# Fitting a minibinder to an ATP-binding cassette domain

How can a small protein cover greasy side chains without burying nearby polar groups that then lack partners? That is the problem at this site on an ATP-binding cassette domain-containing protein from Enterobacteriaceae, where hydrophobic strands lie beside charged loops.

Target: GELTIGDRAFARLSPALAHQLGIYLVPQEPMLFPNLSVRENILFRLPKGADTAARLQEKLQQLNCQINLDASASTLEVADQQMVEILRGLMREARILILDEPTASLTPGETERLFSQIRALQALDVGIVFISHKLPEIRQLASHISVMRDGAVVLSGETATYRDEQLISAMTP

Starting 65-residue binder: SDDLRPGFDVSEKDGAAVMRFSNGERVIISFRRDGNRLYIVFRFIDPDGNETIAEVEIFRFPKRQ

The two are predicted to dock like this:
């Protein structure tokens, strides 16, 4: 049966259905197959098309990504592992990427590169949900901020309308 | 305690984030908690006003223990 309320339909969605709508989650710890190559991880279970190789090269160029597609995923640093997860979504026509604490294990240089790649994704009309506890990173990337405490949103709005003191206070009880 | 409160609905009046895509589609982003699970709620609105709702679990809080 369907779940419908009023003139709008609600559906409880599995992760597979979210993927059909173009929503992809990049978890804090990337979930790659360590014994497979980078290419194999990106393309795993992707329906094969004649233009798959060309599309992958296009996405790499658009993100200025210089990852070795033939390398084993087990040899990648965390930043590149995250990029593999992002590329998985892009090859599947992601419209929204959710990045869960993506800089938690990155050096400052790796963080700066990730930010550049996030901006490139936004230029490709990909929506970004950036989950972080690091306010300076949120300030650099997000036009809209939602602050959560104990699982509830306590503050939400355009990032520019809030001072740091307001955001810090909302984030700490 | 406080972590066991039921989820709540966040409306546009509460400053919900809106993503706008080049094809004219909008996506309204809100949050919903159900027990110890947190979901992002995506409300897709096409240029004709048709809506589709997707929810993605992003977090499980440790049990209040």
């Amino acid at each position: 049966g369907e779940l419908t309320i009023g003139d709008r339909a609600f559906a409880r969605l599995s992760p597979a259905l979210a993927h059909q709508l173009g929503i992809y989650l990049v978890p804090q710890e990337p979930m790659l197959f360590p014994n497979l190559s980078v290419r194999e991880n990106i393309l795993f279970r992707l329906p094969k098309g004649a233009d798959t190789a060309a599309r992958l090269q296009e996405k790499l160029q658009q993100l200025n990504c210089q990852i070795n597609l033939d390398a084993s995923a087990s040899t990648l640093e965390v930043a590149d592992q995250q990029m593999v997860e992002i590329l998985r979504g892009l090859m599947r026509e992601a419209r929204i990427l959710i990045l869960d604490e993506p800089t938690a294990s990155l050096t400052p240089g790796e963080t700066e590169r990730l930010f550049s790649q996030i901006r490139a994704l936004q230029a490709l009309d990909v929506g970004i949900v950036f989950i972080s506890h690091k306010l300076p990173e949120i300030r650099q990337l997000a036009s809209h901020i939602s602050v959560m405490r104990d699982g509830a949103v306590v503050l939400s709005g355009e990032t520019a309308t809030y001072r740091d003191e307001q955001l810090i206070s909302a984030m700490t009880p | 305690s406080d972590d066991l409160r039921p989820g709540f609905d966040v409306s546009e009046k509460d400053g919900a984030a809106v993503m706008r895509f080049s094809n004219g589609e909008r996506v309204i982003i809100s949050f919903r908690r159900d027990g110890n699970r947190l979901y992002i709620v995506f409300r897709f609105i096409d240029p004709d006003g048709n809506e589709t709702i997707a929810e993605v679990e992003i977090f499980r809080f440790p049990k209040r223990q």

All structures and effects here are model predictions, untested by experiment. Each design mutates the best binder so far, called the reference.

## 1. Positions 20, 54 and 61

Binder Arg20 grazes target Asp125, Ala54 meets target Leu13, and Phe61 rests on target Asp150 and Gly151. Would you expect p.Arg20His, p.Ala54Trp and p.Phe61Gln to help engagement?

Result: No, they should hinder it greatly. No reliable pose emerges. Tryptophan may overfill alanine's space, though any of the three could be responsible.

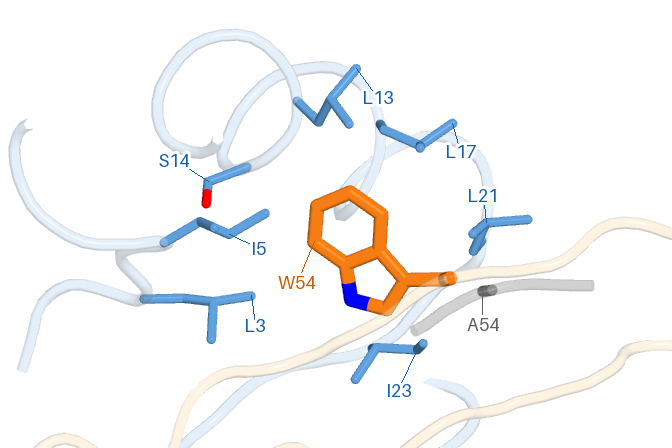
The p.Ala54Trp site near target Leu13 and Leu21, with the old side chain gray, the new orange and target residues blue. These views use one predicted model apiece and draw its polar contacts as dashes; a bond that most other predictions lack is treated as absent in the text.

## 2. Positions 33, 42 and 44

Binder Arg33 hydrogen-bonds to target Asp150's backbone, while Phe42 and Phe44 cover target Ile23 and Ile96. Is a design with p.Arg33Lys, p.Phe42Trp and p.Phe44Trp predicted to bind less well than the reference?

Result: Yes, predicted binding is far weaker, with no dependable pose. Two enlarged rings may crowd this hydrophobic patch.

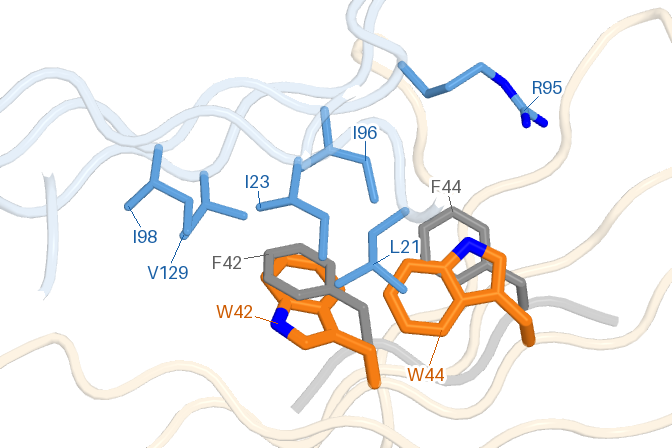
Mutations p.Phe42Trp and p.Phe44Trp, with target Ile23, Ile96 and Ile98.

## 3. Position 4

Binder Leu4, in the first strand, makes no lasting target contact. Is predicted binding gained or reduced with p.Leu4Met?

Result: Neither; predicted binding is about unchanged. The pose shifts and Met4 meets target Val129, without evident benefit. Leucine stays.

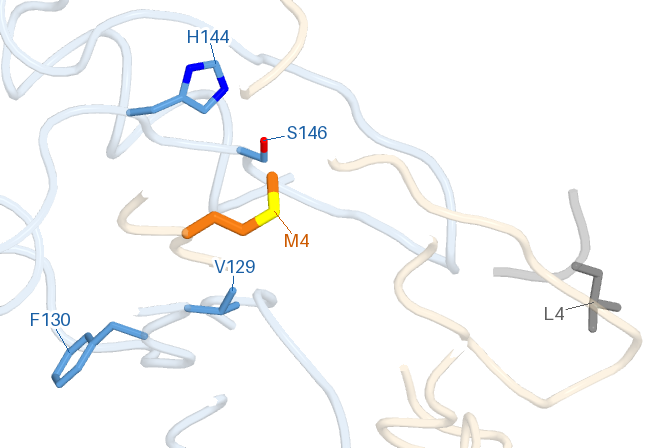
Mutation p.Leu4Met near target Val129, with the old binder laid onto the new pose.

## 4. Positions 25 and 42

Binder Glu25 forms a salt bridge with target Arg95, and Phe42 sits against target Ile23, Ile96, Ile98 and Val129. With p.Glu25Arg and p.Phe42Tyr, would modelled binding strengthen?

Result: No, it is predicted to weaken sharply, and the pose becomes uncertain. Facing positive charges, a hydroxyl among greasy residues, or both could explain this.

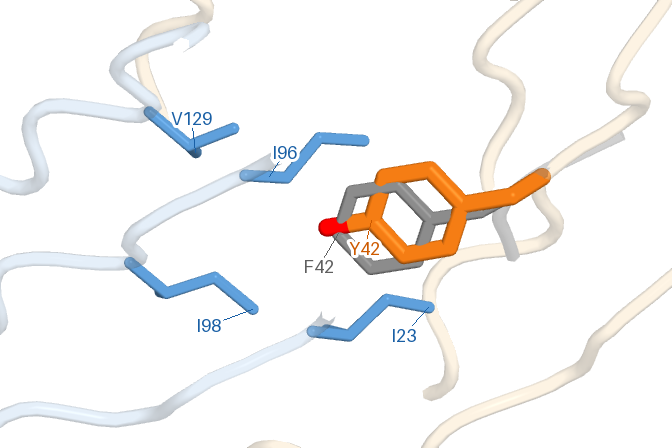
Mutation p.Phe42Tyr, with target Ile23, Ile96, Ile98 and Val129.

## 5. Positions 16 and 21

Binder Ala16 brushes target His144 and Ser156, while Phe21 leans on target Arg95 and Asp125. Are p.Ala16Arg and p.Phe21Ala a good idea or a bad one?

Result: Bad; predicted binding drops steeply, without a credible pose. Losing the ring probably removes useful packing, although the added arginine may also matter.

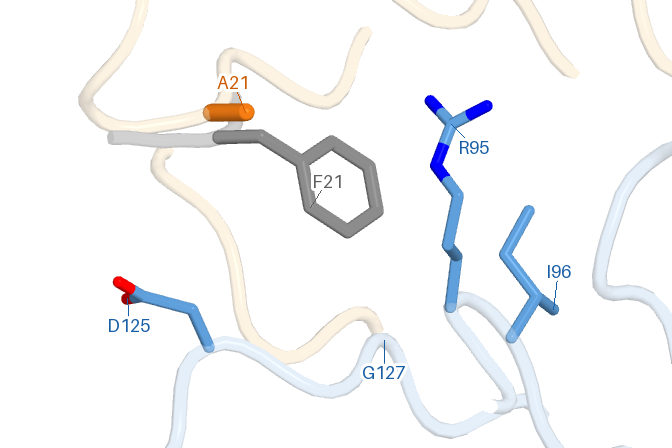
Mutation p.Phe21Ala, with target Arg95, Ile96 and Asp125.

## 6. Positions 3 and 5

Binder Asp3 lies against the like-charged target Asp150, and Arg5 has no steady partner. Would one expect weaker predicted binding with p.Asp3Phe and p.Arg5Val?

Result: No, better binding is predicted, and this becomes the reference. Phe3 lightly touches target Ile131 and Met148, and Val5 target Val129 and Phe130. Together they plausibly relieve repulsion and suit the first strand to this greasy surface.

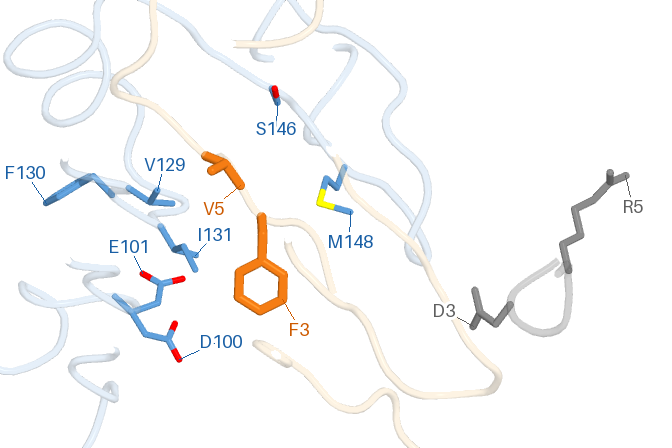
Mutations p.Asp3Phe and p.Arg5Val near target Val129, Ile131 and Met148, with the old binder laid onto the new pose.

## 7. Position 52

In this reference, binder Thr52, in the sixth strand, has no persistent target contact. Would you expect p.Thr52Gly to help engagement?

Result: No, it should hinder it severely. Gly52 skims target Leu3, the pose moves, and binder Phe8 loses its hydrogen bond to target Ser143. Flexible glycine may destabilize a strand that threonine supports.

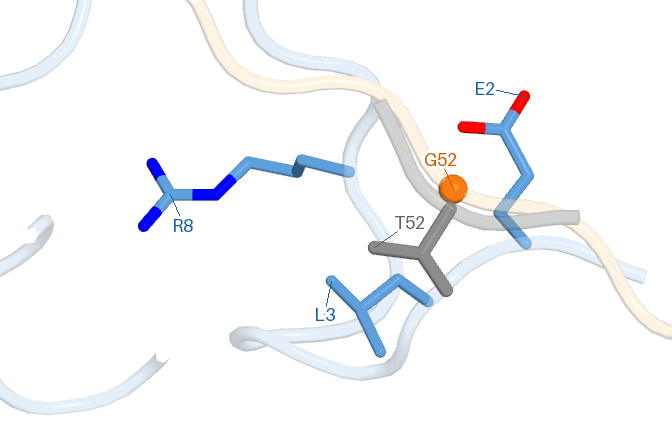
Mutation p.Thr52Gly, with target Glu2, Leu3 and Arg8.

## 8. Positions 33 and 55

Binder Arg33 bonds to target Asp150's backbone, and Glu55 grazes target Ala11 and Arg12. Is a design with p.Arg33Lys and p.Glu55Ser expected to bind less well?

Result: Yes, far less well in the prediction. Lys33 keeps the bond and Ser55 brushes target Ala11 and Leu13. Binder Val10 leaves target His144, but the contacts hardly explain so large a loss.

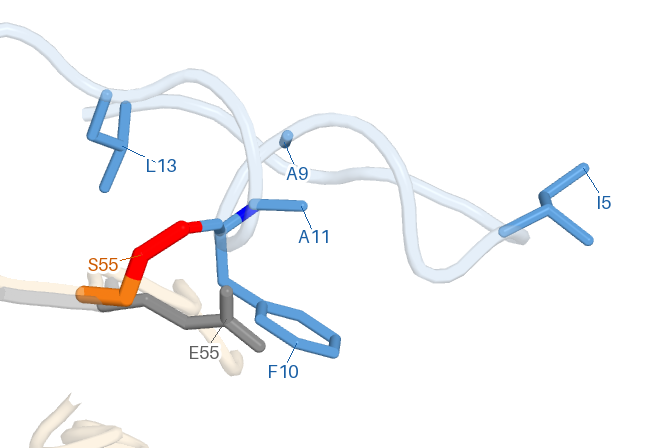
Mutation p.Glu55Ser, with target Ala11 and Leu13.

## 9. Positions 25 and 42

Binder Glu25 still pairs with target Arg95, and Phe42 occupies the hydrophobic patch. Is computed binding gained or reduced with p.Glu25Asp and p.Phe42Tyr?

Result: Greatly reduced, by prediction, with no trustworthy pose. Preserving the negative charge casts suspicion on the tyrosine shared with design 4, though aspartate may simply be too short.

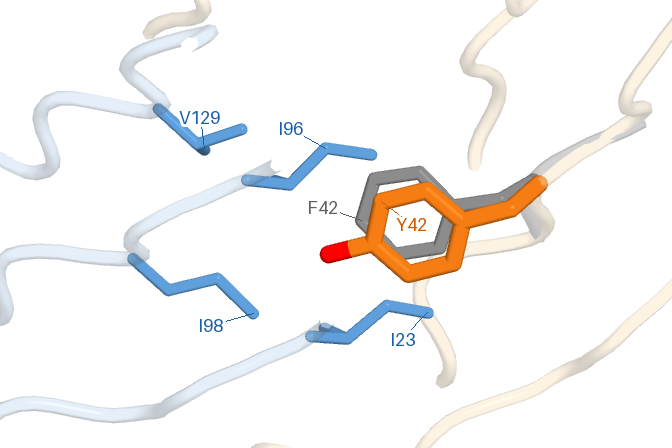
Mutation p.Phe42Tyr among target Ile23, Ile96, Ile98 and Val129.

## 10. Position 31

Binder Phe31 lies on target Met148 and Val153. If the binder carried p.Phe31Tyr, would modelled binding strengthen?

Result: No, predicted binding stays about the same. Tyr31 keeps both contacts and adds target Ser146, so this polar-edged spot seems to tolerate a hydroxyl. Phenylalanine remains.

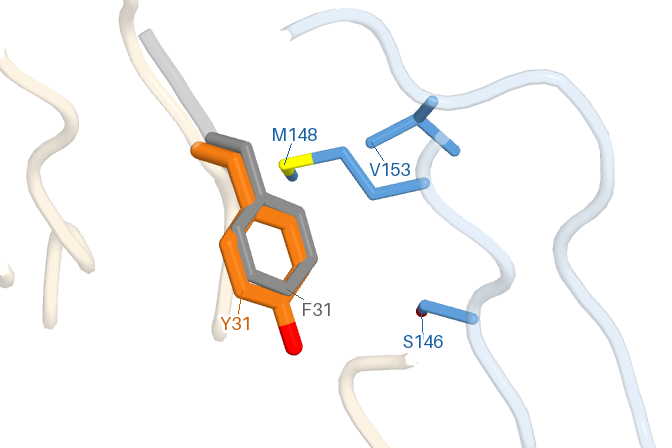
Mutation p.Phe31Tyr, with target Ser146, Met148 and Val153.

## 11. Positions 4, 6 and 27

Binder Leu4 and Pro6 lightly touch the target strands bearing Phe130 and Ile145, while Val27 meets target Ile96. Good idea or bad: p.Leu4Tyr, p.Pro6Leu and p.Val27Leu?

Result: Bad; computed binding falls sharply and no convincing pose remains. All three side chains grow, so crowding is plausible but cannot be localized.

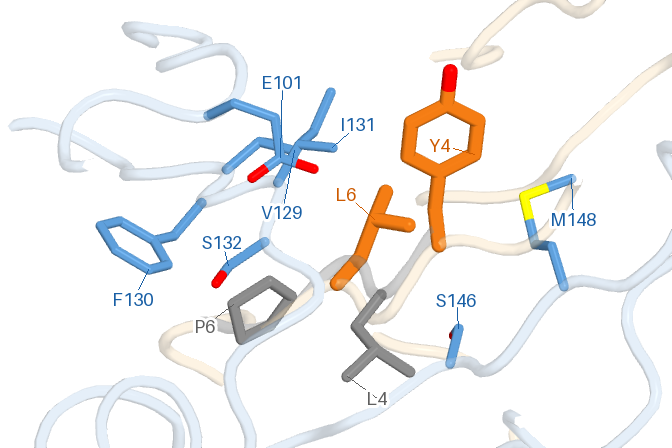
Mutations p.Leu4Tyr and p.Pro6Leu near target Phe130 and Ile131, with the variant laid onto the earlier design's pose.

## 12. Position 6

Binder Pro6 makes only glancing contacts, including target Phe130 and Ile145. Would one expect weaker predicted binding with p.Pro6Gly?

Result: No, stronger binding is predicted, making this the reference. Gly6 forms a backbone hydrogen bond with target Phe130. Proline lacks an amide hydrogen and restricts the chain, so removing it probably lets the strands pair.

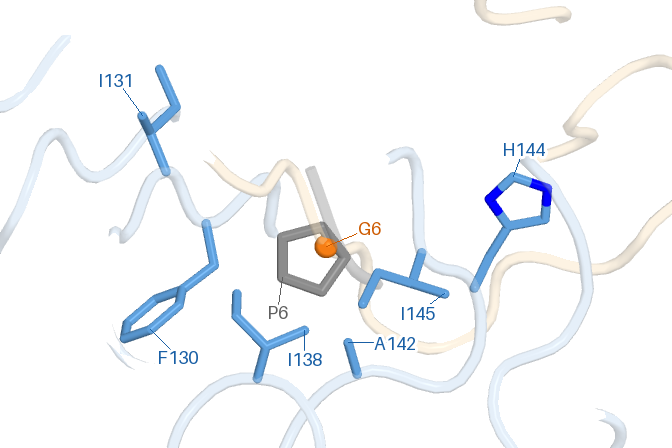
Mutation p.Pro6Gly, with target Phe130, Ile131 and Ile145.

## 13. Positions 6 and 56

Binder Gly6 pairs with target Phe130, and Val56 contacts target Ile98. Would you expect p.Gly6Val and p.Val56Leu to help engagement?

Result: No, they should hinder it. In a shifted pose, Val6 pairs with target Ser146 instead, Leu56 meets target Leu13, and binder Phe3 loses target Met148. Added bulk at either position may displace the strand.

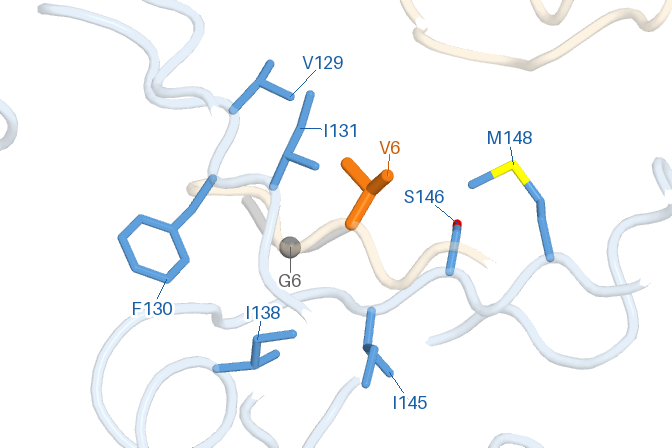
Mutation p.Gly6Val, with target Phe130, Ile131 and Ser146.

## 14. Position 7

Binder Gly7 makes backbone hydrogen bonds with target Ser143 and His144. Is a design with p.Gly7Phe expected to bind less well?

Result: No, it is predicted to bind about as well. Phe7 keeps those bonds and covers target Val129 and His144, apparently finding room without a net gain. The reference is unchanged.

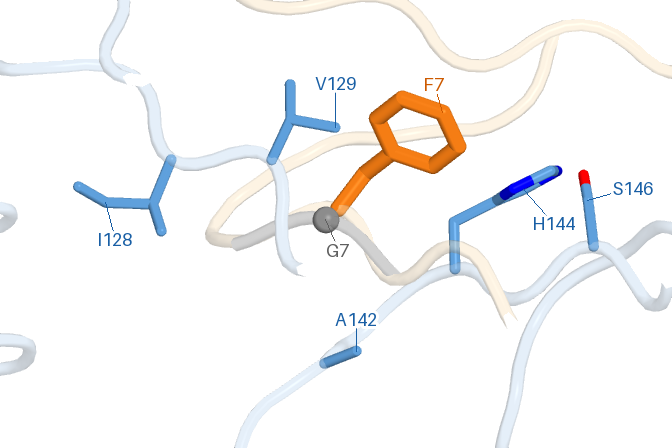
Mutation p.Gly7Phe, with target Val129 and His144.

## 15. Positions 8, 17 and 22

Binder Phe8 nestles among target Ile118, Gln122, Ile128 and Leu141. Binder Ala17 touches target His144, and Ser22 hydrogen-bonds to target Asp125. Is computed binding gained or reduced with p.Phe8Leu, p.Ala17Pro and p.Ser22Arg?

Result: Gained, in the prediction, and all three enter the reference. Leu8 trades target Ile118 for Ala142, Pro17 stays on target His144, and Arg22 adds a bond to target Ala123's backbone. Better fit or arginine's reach could contribute.

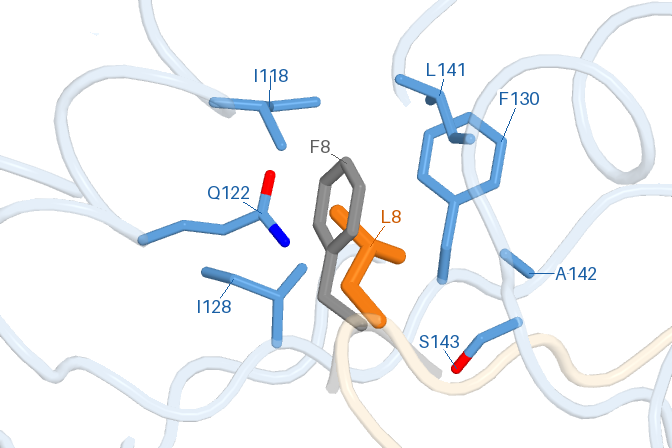
Mutation p.Phe8Leu, with target Gln122, Ile128, Leu141 and Ala142.

## 16. Positions 4 and 8

Binder Leu4 now packs among target Leu135, Ile138, Ile145, Val147 and Met171, while Leu8 fills its own pocket. With p.Leu4Phe and p.Leu8Asn, would modelled binding strengthen?

Result: No, it is predicted to weaken. Phe4 keeps leucine's contacts, but Asn8 loses packing against target Ile128, Leu141 and Ala142. A polar amide probably suits that pocket poorly, though the ring may contribute.

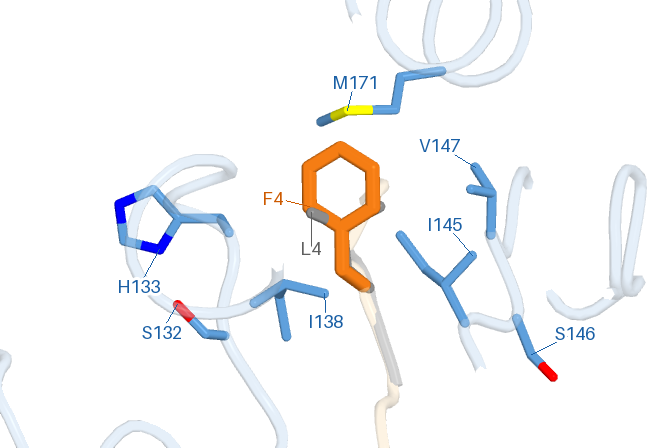
Mutation p.Leu4Phe, with target Ile138, Ile145, Val147 and Met171.

## 17. Positions 2 and 7

Binder Asp2 touches target Arg149 near the like-charged Asp150, and Gly7 pairs with target Ser143 and His144. Are p.Asp2Ser and p.Gly7Phe a good idea or a bad one?

Result: Good; predicted affinity rises, and both join the reference. Ser2 bonds to target Met171's backbone, and Phe7 again covers target Val129 and His144. Since Phe7 alone was neutral on an earlier reference, relief of repulsion may matter more, though the two could cooperate.

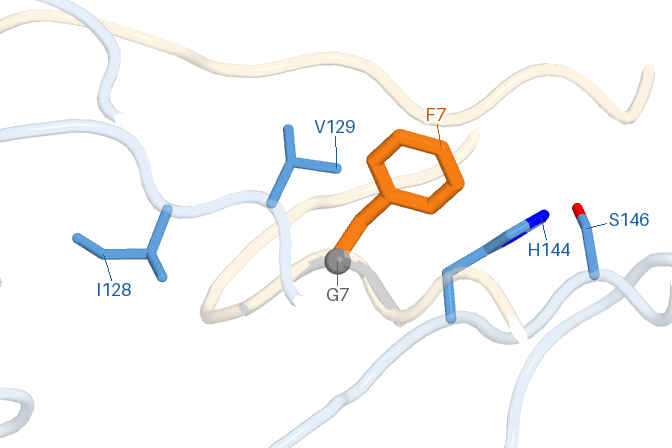
Mutation p.Gly7Phe beside target Val129 and His144.

## 18. Positions 10 and 11

Binder Val10, in a loop, bonds through its backbone to target Ser143 and rests on His144; binder Ser11 has no steady partner. Would one expect weaker predicted binding with p.Val10Pro and p.Ser11Thr?

Result: Yes, much weaker binding is predicted. Pro10 only grazes target Ser143, Thr11 finds no partner, and binder Glu12 loses its bond to target His144. Proline's missing amide hydrogen is a likely cause.

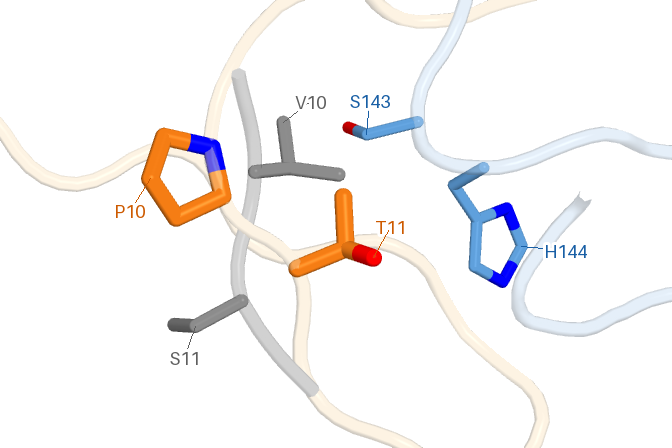
Mutations p.Val10Pro and p.Ser11Thr, with target Ser143 and His144.

## What the target wants

Design 17 is the best overall, with a confidently modelled interface and far better predicted binding than the start. It carries p.Asp2Ser, p.Asp3Phe, p.Arg5Val, p.Pro6Gly, p.Gly7Phe, p.Phe8Leu, p.Ala17Pro and p.Ser22Arg.

Final binder: SSFLVGFLDVSEKDGAPVMRFRNGERVIISFRRDGNRLYIVFRFIDPDGNETIAEVEIFRFPKRQ

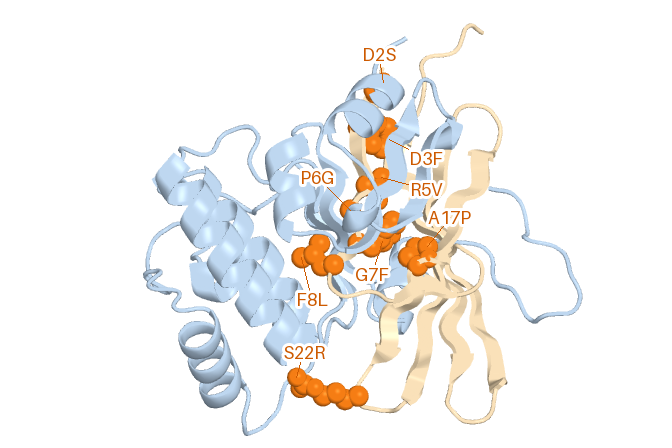
The final complex, with the target pale blue, the binder pale orange and side chains that differ from the start as orange spheres.

The predictions favor a first binder strand that pairs its backbone with the target on both sides: positions 4, 6 and 8 with target Ser132, Phe130 and Ile128, and positions 3, 5 and 7 with target Met148, Ser146 and His144. They favor hydrophobic side chains at binder positions 3, 4, 5 and 8, glycine at 6, and a neutral residue at 2. Position 7 accepts a ring.

Elsewhere, they favor keeping binder Phe21, Phe42 and Phe44 around target Ile96, Glu25 opposite target Arg95, an aromatic ring at 31, and Thr52. They argue against acids near target Asp150, proline at binder positions 6 or 10, a polar residue at 8, and larger or more polar rings at 42. Much of this comes from combined mutations, so individual preferences remain inferences.